Biochemist: Thiol peroxidase, a bacterial enzyme that breaks down peroxides, shows a phenylalanine at the edge of the site we want to cover, with arginines and aspartates close by. How does a 74-residue minibinder deal with that mix? The target chain is MSHRTVNFKGNPVPLEGPELKPGDTAPNFRLQQNAADGLGDATLDDFAGKTLLISVVPSLDTSVCAQQTRTFNQKAAQLPDNVAVLTVSMDLPFAQARFCGTEHIDRIKVLSDHRTADFGRAYGLLIAEGPLQRILARAVFVVGPDRKIKYVEYVPEITQEPNYDAALAAVA
The starting binder is DEFEDPAEANRAFSLWLLDGDDEAFRRFLAEINRYFGRRFTREEIRGMSGDALWDILYELADLVEARQRRRRRQ

Predicted structure:
């Protein structure tokens, strides 16, 4: 058995999926998106030619997740046009839409893995057991236009914020 | 206590599960017991796997949305 874990309030919980590393090819994904014309999908190919900053949170409505999302939304305004910033969670799309409306999240795309959890499995983030099963661990990825991972942080304690400066430096 | 839309169900679920919010849990449990054909105890819900809890959330969100639609048409 892979014995990948992450801490939740100091307690280890098991993760499903591989630990991705810089230099790995970013796995494809198909995530649900609330678009202006209704509910649809977003895939890795939709961002061809761009650098991706992918912010992963357990759930938007909790305090640390909300702060992570607000921070990357604010920073997105300072990034070049060839950078797309995504937030991924297991939240239902209409919960994501209400969060974005309430928090004025308008510079980033907020995407849901809830239908299949395939993103969580492929990116090594899916919590595999216990009451947190099916929730995504906290992480940040930077993926280059060549689809290679330039940066990854699997946040060791998912109640703590990621290293924003390191992620943003990798975009540059 | 009653959720007005399905986003509130997801929010209560997340606040309870991740932040330990006891009021969010009370609301979540109350809504489950309002809609489901049996009464769940706190112990039963707290003992469930994440897959079971997510299935409950999905079903609850659908039921709340259906109630929301009925009220808008009146």
């Amino acid at each position: 058995m892979s014995h990948r874990t992450v801490n939740f309030k100091g307690n280890p919980v098991p993760l499903e999926g591989p630990e991705l590393k810089p230099g790995d090819t970013a796995p494809n994904f198909r995530l649900q998106q609330n678009a202006a014309d209704g509910l649809g999908d977003a895939t890795l190919d939709d961002f061809a030619g761009k650098t991706l900053l992918i912010s992963v949170v357990p759930s938007l409505d909790t305090s640390v997740c909300a702060q992570q999302t607000r921070t990357f939304n604010q920073k997105a305004a300072q990034l070049p046009d060839n950078v797309a910033v995504l937030t991924v969670s297991m939240d239902l799309p209409f919960a994501q839409a209400r969060f974005c409306g309430t928090e004025h999240i308008d510079r980033i795309k907020v995407l849901s893995d809830h239908r299949t959890a395939d993103f969580g499995r492929a990116y090594g983030l899916l919590i595999a057991e216990g009451p947190l099963q099916r929730i995504l661990a906290r992480a940040v990825f930077v993926v280059g236009p060549d689809r290679k991972i330039k940066y990854v942080e699997y946040v060791p304690e998912i109640t703590q914020e990621p290293n924003y400066d390191a992620a943003l430096a990798a975009v540059a | 206590d009653e959720f007005e839309d399905p986003a509130e169900a997801n929010r209560a679920f997340s606040l309870w599960l991740l932040d330990g919010d006891d009021e969010a849990f009370r609301r979540f449990l109350a809504e489950i017991n309002r809609y489901f054909g049996r009464r769940f105890t706190r112990e039963e819900i707290r003992g469930m796997s994440g897959d079971a809890l997510w299935d409950i959330l999905y079903e609850l969100a659908d039921l709340v949305e259906a109630r929301q639609r009925r009220r808008r048409r009146q």

Structural biologist: The phenylalanine is the target's F94, and in the starting model the binder's P6 and A7 (helix 1) and A61 (helix 4) lie near it. Helix 1 also runs along the target's D61, T62 and D91, while helix 4 faces P131, Q133 and R134. Every structure here is modelled, and every verdict on binding comes from a computed interface score, not a measurement.

Biochemist: Start in helix 1, with a double mutant, N10K plus L15P. N10 hydrogen-bonds to the target's D91 and to the backbone of L92, and L15 rests on T62. What happens?

Structural biologist: Predicted binding is strongly reduced against the starting design, which stays the running best. The model no longer settles on a docked arrangement, so there are no new contacts to read. Proline tends to break helices, which may be the trouble, but the lysine came along with it and can't be cleared.

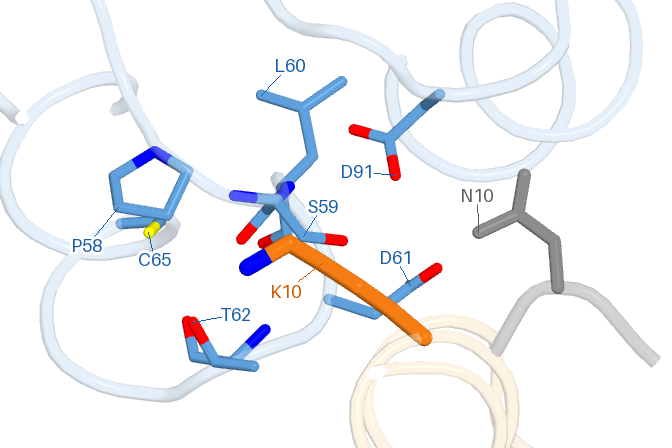
N10K, in orange over the old gray side chain, near the target's D61 and D91 in blue, laid onto the earlier design's pose. Dashes in these pictures mark polar contacts in a single prediction; the text goes by what most predictions agree on, which may be fewer bonds.

Biochemist: Next is L18Y, alone. L18 sits in a greasy patch made by the target's F8, P58, T62 and I135, and also touches S59.

Structural biologist: This swap is predicted to diminish binding severely. Again no reliable docking emerges. Tyrosine is bulkier than leucine and carries a polar hydroxyl, so it probably suits this nonpolar patch poorly.

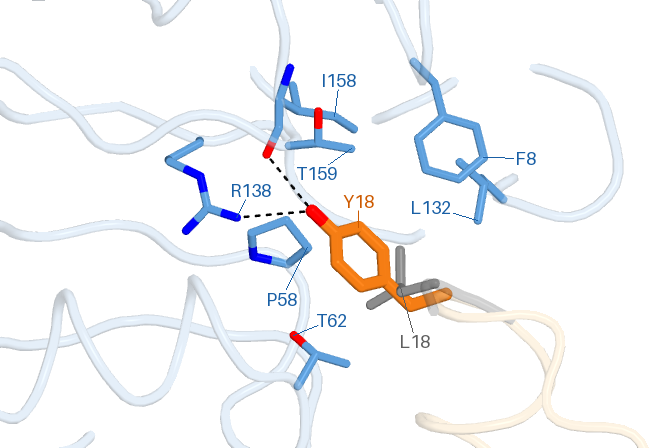
L18Y beside the target's F8, P58, T62 and L132.

Biochemist: What about L17Y with L18G? L17 lies against P131, L132 and I135, and L18 still fills the patch around F8.

Structural biologist: Predicted binding drops sharply, and the binder has no dependable placement. Glycine has no side chain to fill the patch, a likely cost, though the tyrosine next door may share the blame. The running best is still the starting design.

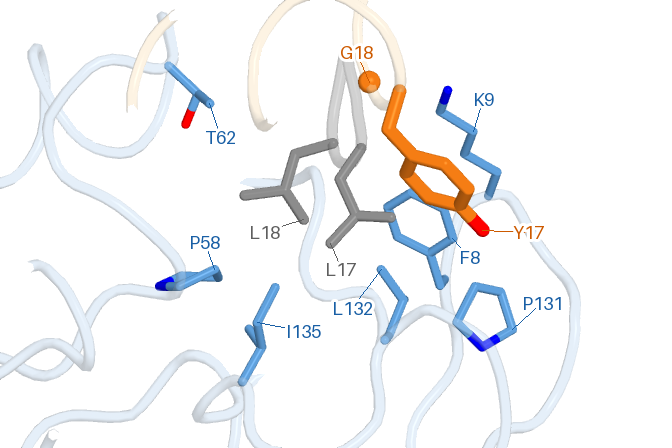
L17Y and L18G near the target's F8, P131, L132 and I135, laid onto the earlier design's pose.

Biochemist: At the end of helix 1, D19 touches only T62. The swap is D19E.

Structural biologist: Predicted binding is improved, and this mutant becomes the running best. E19 keeps T62 and adds hydrogen bonds to both the side chain and the backbone of the target's S63. The acid is the same but one carbon longer, which probably lets it reach S63.

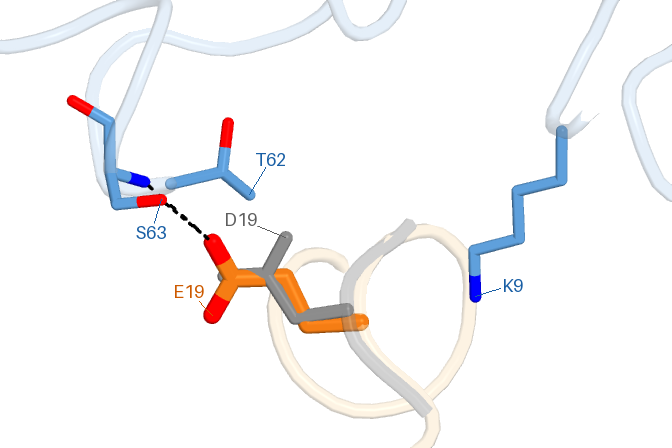
D19E beside the target's K9, T62 and S63.

Biochemist: Now helix 4, with A61L. In the running best A61 makes only slight contact with L92, so is there room for more?

Structural biologist: The swap is predicted to diminish binding by a wide margin. L61 does rest on L92, yet N10 loses its hydrogen bond to D91 and L18 loses I135. The larger side chain may be pushing the helices off their best seating. A61 stays.

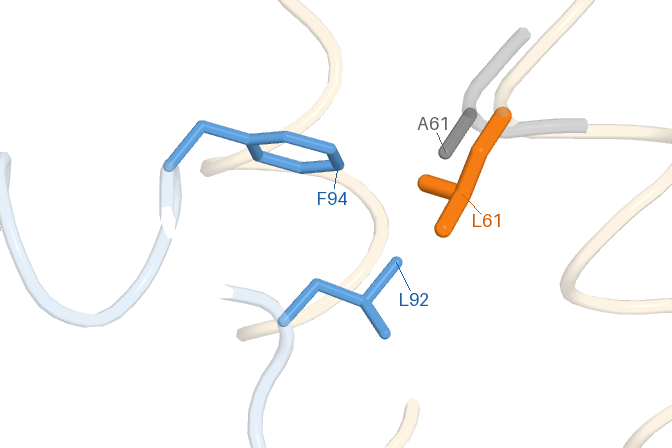
A61L near the target's L92 and F94.

Biochemist: The next mutant pairs S49N with W54Q. S49, in the loop before helix 4, just grazes G130 and Q133, while W54 covers M90, R134 and I135.

Structural biologist: Predicted binding is improved, and both swaps are carried forward. Oddly, Q54 keeps only R134, N49 adds just a light touch on P131, and D51 loses its hydrogen bonds to Q133. Elsewhere L57 and A61 now rest on L92. The contacts don't clearly explain the gain, and nothing here separates the two swaps.

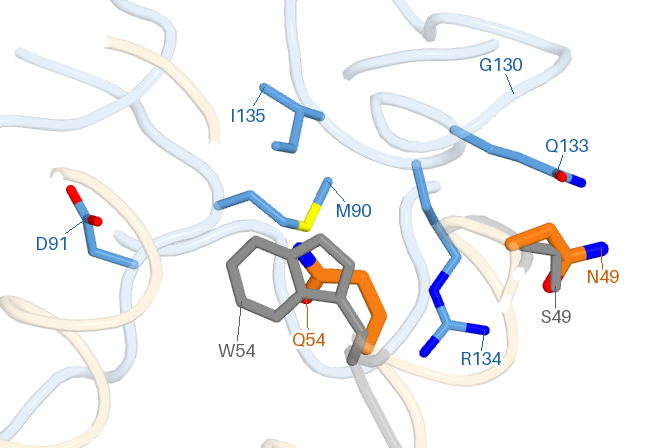
S49N and W54Q near the target's M90, Q133, R134 and I135.

Biochemist: Then a triple, L17Y, E19T and D51Y. L17 touches P131 and L132, E19 holds S63, and D51 forms a salt bridge with R134.

Structural biologist: Predicted binding is heavily reduced, with no trustworthy pose. Two acids vanish at once, including the one paired with R134, and that may be what hurts. Three swaps together can't show which matters most.

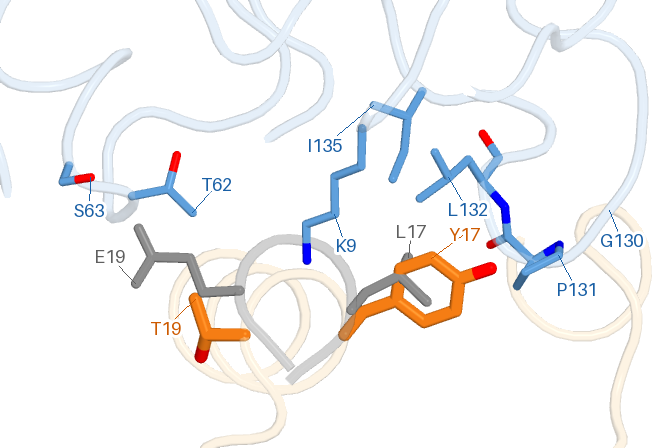
L17Y and E19T near the target's T62, S63, P131 and L132, laid onto the earlier design's pose.

Biochemist: Position 51 comes up again in N49I with D51W. N49 lightly touches G130, P131 and Q133, and D51 still pairs with R134.

Structural biologist: Far weaker binding is predicted than for the running best, and the docking falls apart in the model. Tryptophan has no charge to offer R134, a plausible reason, although the isoleucine could contribute.

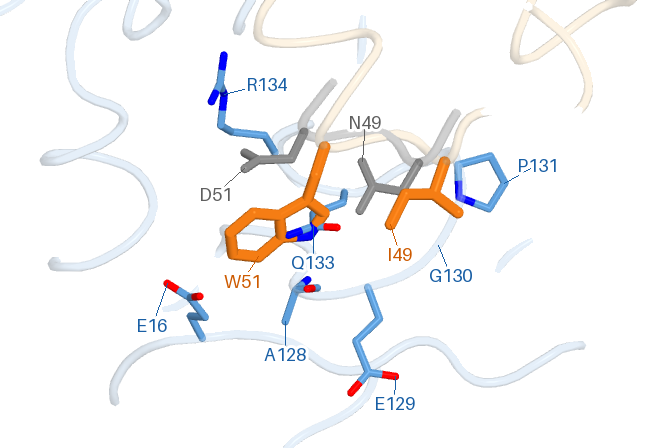
N49I and D51W near the target's G130, P131, Q133 and R134, laid onto the earlier design's pose.

Biochemist: A gentler-looking pair is L53V and L57V. L53 grazes P131 and L57 rests on L92.

Structural biologist: Gentle or not, the pair is predicted to diminish binding strongly. Neither valine keeps a steady contact with the target, and the salt bridges from D55 to R134 and from D62 to R115 go as well. Valine is shorter than leucine and may simply not reach.

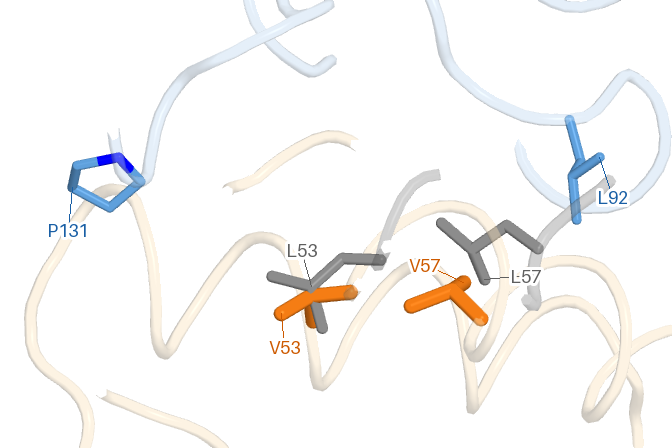
L53V and L57V near the target's P131 and L92.

Biochemist: Next, A7L, F13L and Q54R together. A7 touches F94, A95 and R98, F13 touches I135, and Q54 lies on R134.

Structural biologist: Predicted binding is much reduced. L7 loses F94, L13 loses I135, and R54 covers R134 and I135. Setting an arginine against the target's own R134 brings like charges together, a probable penalty, but the other two swaps may matter just as much.

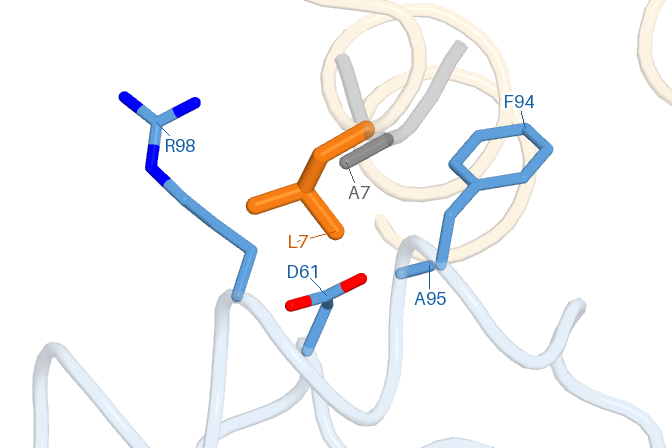
A7L near the target's F94, A95 and R98.

Biochemist: Back to position 19 with a single swap, E19S. The glutamate holds T62 and S63.

Structural biologist: That alone is predicted to cut binding drastically, and the model finds no convincing pose. Serine is shorter and uncharged, so it likely can't replace what glutamate does at S63. The running best keeps E19.

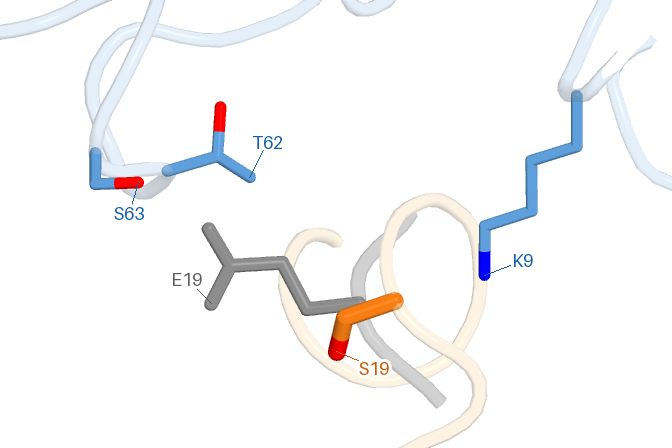
E19S beside the target's K9, T62 and S63.

Biochemist: Here is another triple: D5K, D51E and D62M. All three aspartates form salt bridges, D5 with R98, D51 with R134 and D62 with R115.

Structural biologist: Predicted binding is improved, and this mutant is the new running best. K5 touches nothing steadily, E51 still lies on R134, and M62 settles on F94. N10 and the backbone of R11 gain hydrogen bonds to D61, and N49 gains one to Q133. Nonpolar methionine plausibly suits the aromatic F94 better than an acid does, but no single swap can take the credit.

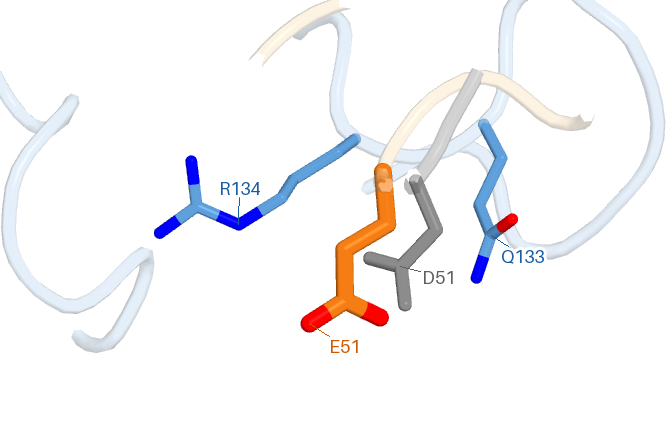
D51E near the target's Q133 and R134.

Biochemist: What does L15I with L53M do? L15 only skims D61, and L53 rests on P131.

Structural biologist: It is predicted to diminish binding greatly. I15 lightly touches D61 and T62, but M53 loses P131, and the new hydrogen bonds to D61 disappear. As with valine, the substitute at 53 gives up the proline, which may be part of the cost. L15I remains a possible culprit too.

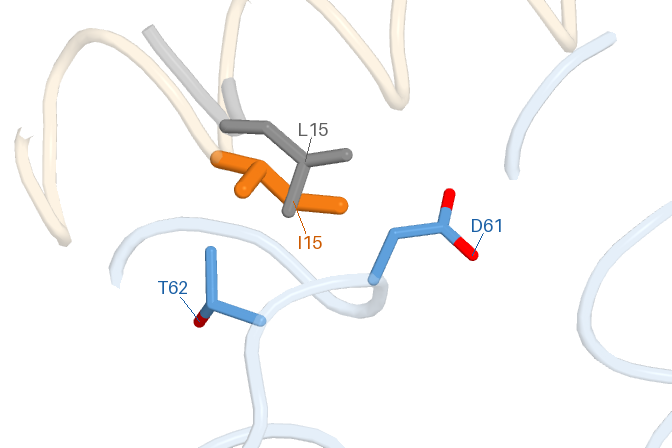
L15I near the target's D61 and T62.

Biochemist: R11F is a single swap. R11 lies along D61, bonds to it through its backbone, and sits near R98, a like charge.

Structural biologist: Despite that awkward neighbor, predicted binding is far lower without the arginine. F11 touches more of the target, including L60, D61, D91, A95, R98 and F99, yet N10 loses its bond to D61, and L53 and L57 lose their contacts. An uncharged ring is probably a poor trade for a positive charge near D61 and D91.

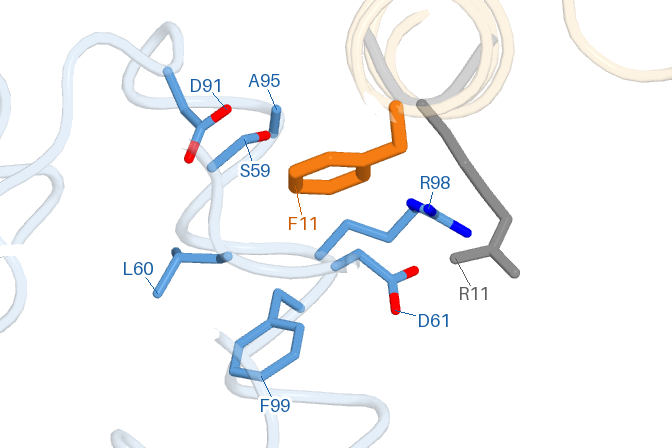
R11F near the target's D61, D91, R98 and F99.

Biochemist: Then G50Q, at the start of helix 4. G50 pairs backbone to backbone with the target's G130.

Structural biologist: Predicted binding is markedly reduced. Q50 rests on R134 and I135, but the link to G130 is gone, as are the hydrogen bonds to D61. Any side chain here adds bulk, which probably keeps the two backbones apart.

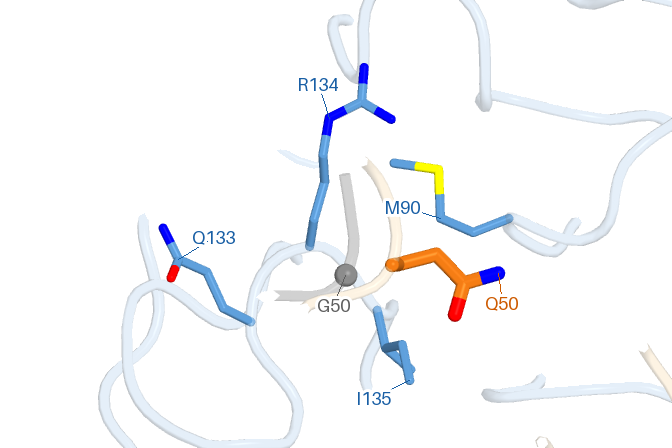
G50Q near the target's M90, Q133, R134 and I135, with the old binder laid onto the new pose.

Biochemist: E51Q changes little but charge. E51 lies on R134.

Structural biologist: Yet the swap is predicted to diminish binding by a large step. Q51 even hydrogen-bonds to R134, while N10 and R11 lose D61 and L53 loses P131. The likeliest reason is the missing negative charge opposite R134.

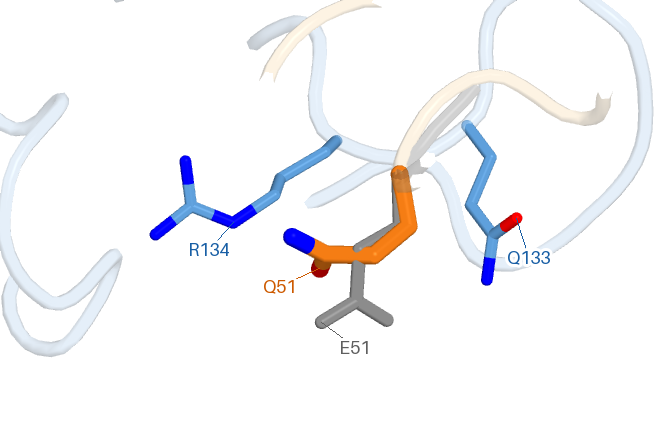
E51Q near the target's Q133 and R134.

Biochemist: Now A7D, G20L and E51K. A7 touches F94 and R98, G20 brushes K9, and E51 is as before.

Structural biologist: Predicted binding is severely reduced, and no pose holds up. K51 would put a positive charge against R134, a fair suspect, though the other swaps can't be ruled out.

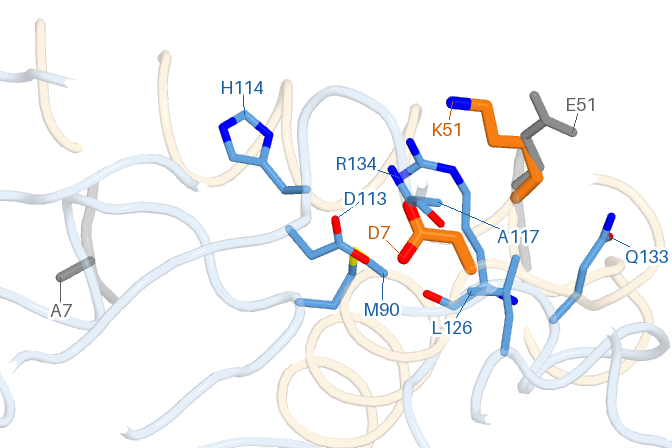
A7D and E51K near the target's H114, Q133 and R134, laid onto the earlier design's pose.

Biochemist: And E19R, L53I and A61P? E19 holds T62 and S63, L53 rests on P131, and A61 rests on F94.

Structural biologist: Predicted binding is far below the running best, with no settled docking. A proline within helix 4 may well disturb it, but the three swaps can't be told apart.

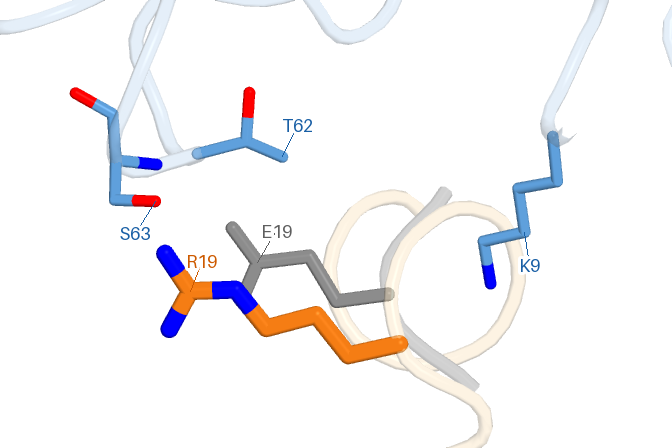
E19R near the target's K9, T62 and S63, laid onto the earlier design's pose.

Biochemist: So which design stands at the end, and what does this target want?

Structural biologist: The best is the D5K, D51E and D62M mutant, which also carries D19E, S49N and W54Q. Its predicted binding is far better than the starting design's. Its sequence is DEFEKPAEANRAFSLWLLEGDDEAFRRFLAEINRYFGRRFTREEIRGMNGEALQDILYELAMLVEARQRRRRRQ

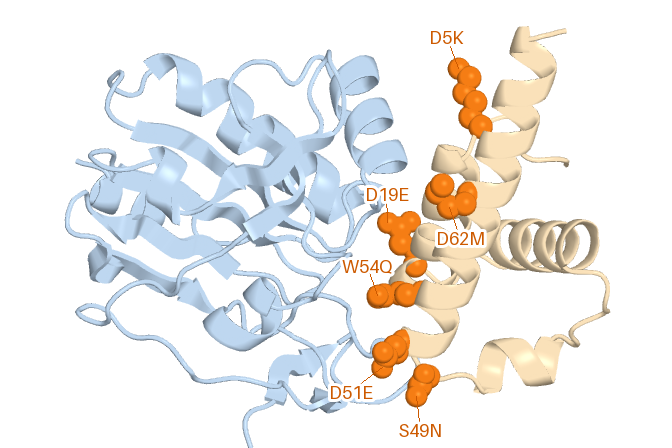
The whole final complex, target in pale blue and binder in pale orange, with the side chains that differ from the start shown as orange spheres.

Structural biologist: The clearest lessons come from single swaps. At 19, the predictions favor glutamate, long enough to hold S63; aspartate does less well and serine fails. At 51 they favor an acid facing R134, since glutamine alone is costly. They also favor arginine at 11 beside D61, leucine at 18 in the patch around F8, glycine at 50 against G130, and small alanine at 61.

Biochemist: And where swaps came together?

Structural biologist: There the advice is softer. Leucines at 17, 53 and 57 look worth keeping for P131 and L92, and so does N10, which bonds to D61, D91 and the backbone of L92. Glutamine at 54 on R134 and methionine at 62 on F94 belong to improved designs, but neither was tested alone. What the predictions disfavor is uncharged or positive residues facing R134, extra bulk at 50 or 61, and, less certainly, proline inside the helices. Touching more of the target isn't enough: F11 and L61 both gain contacts of their own while predicted binding falls.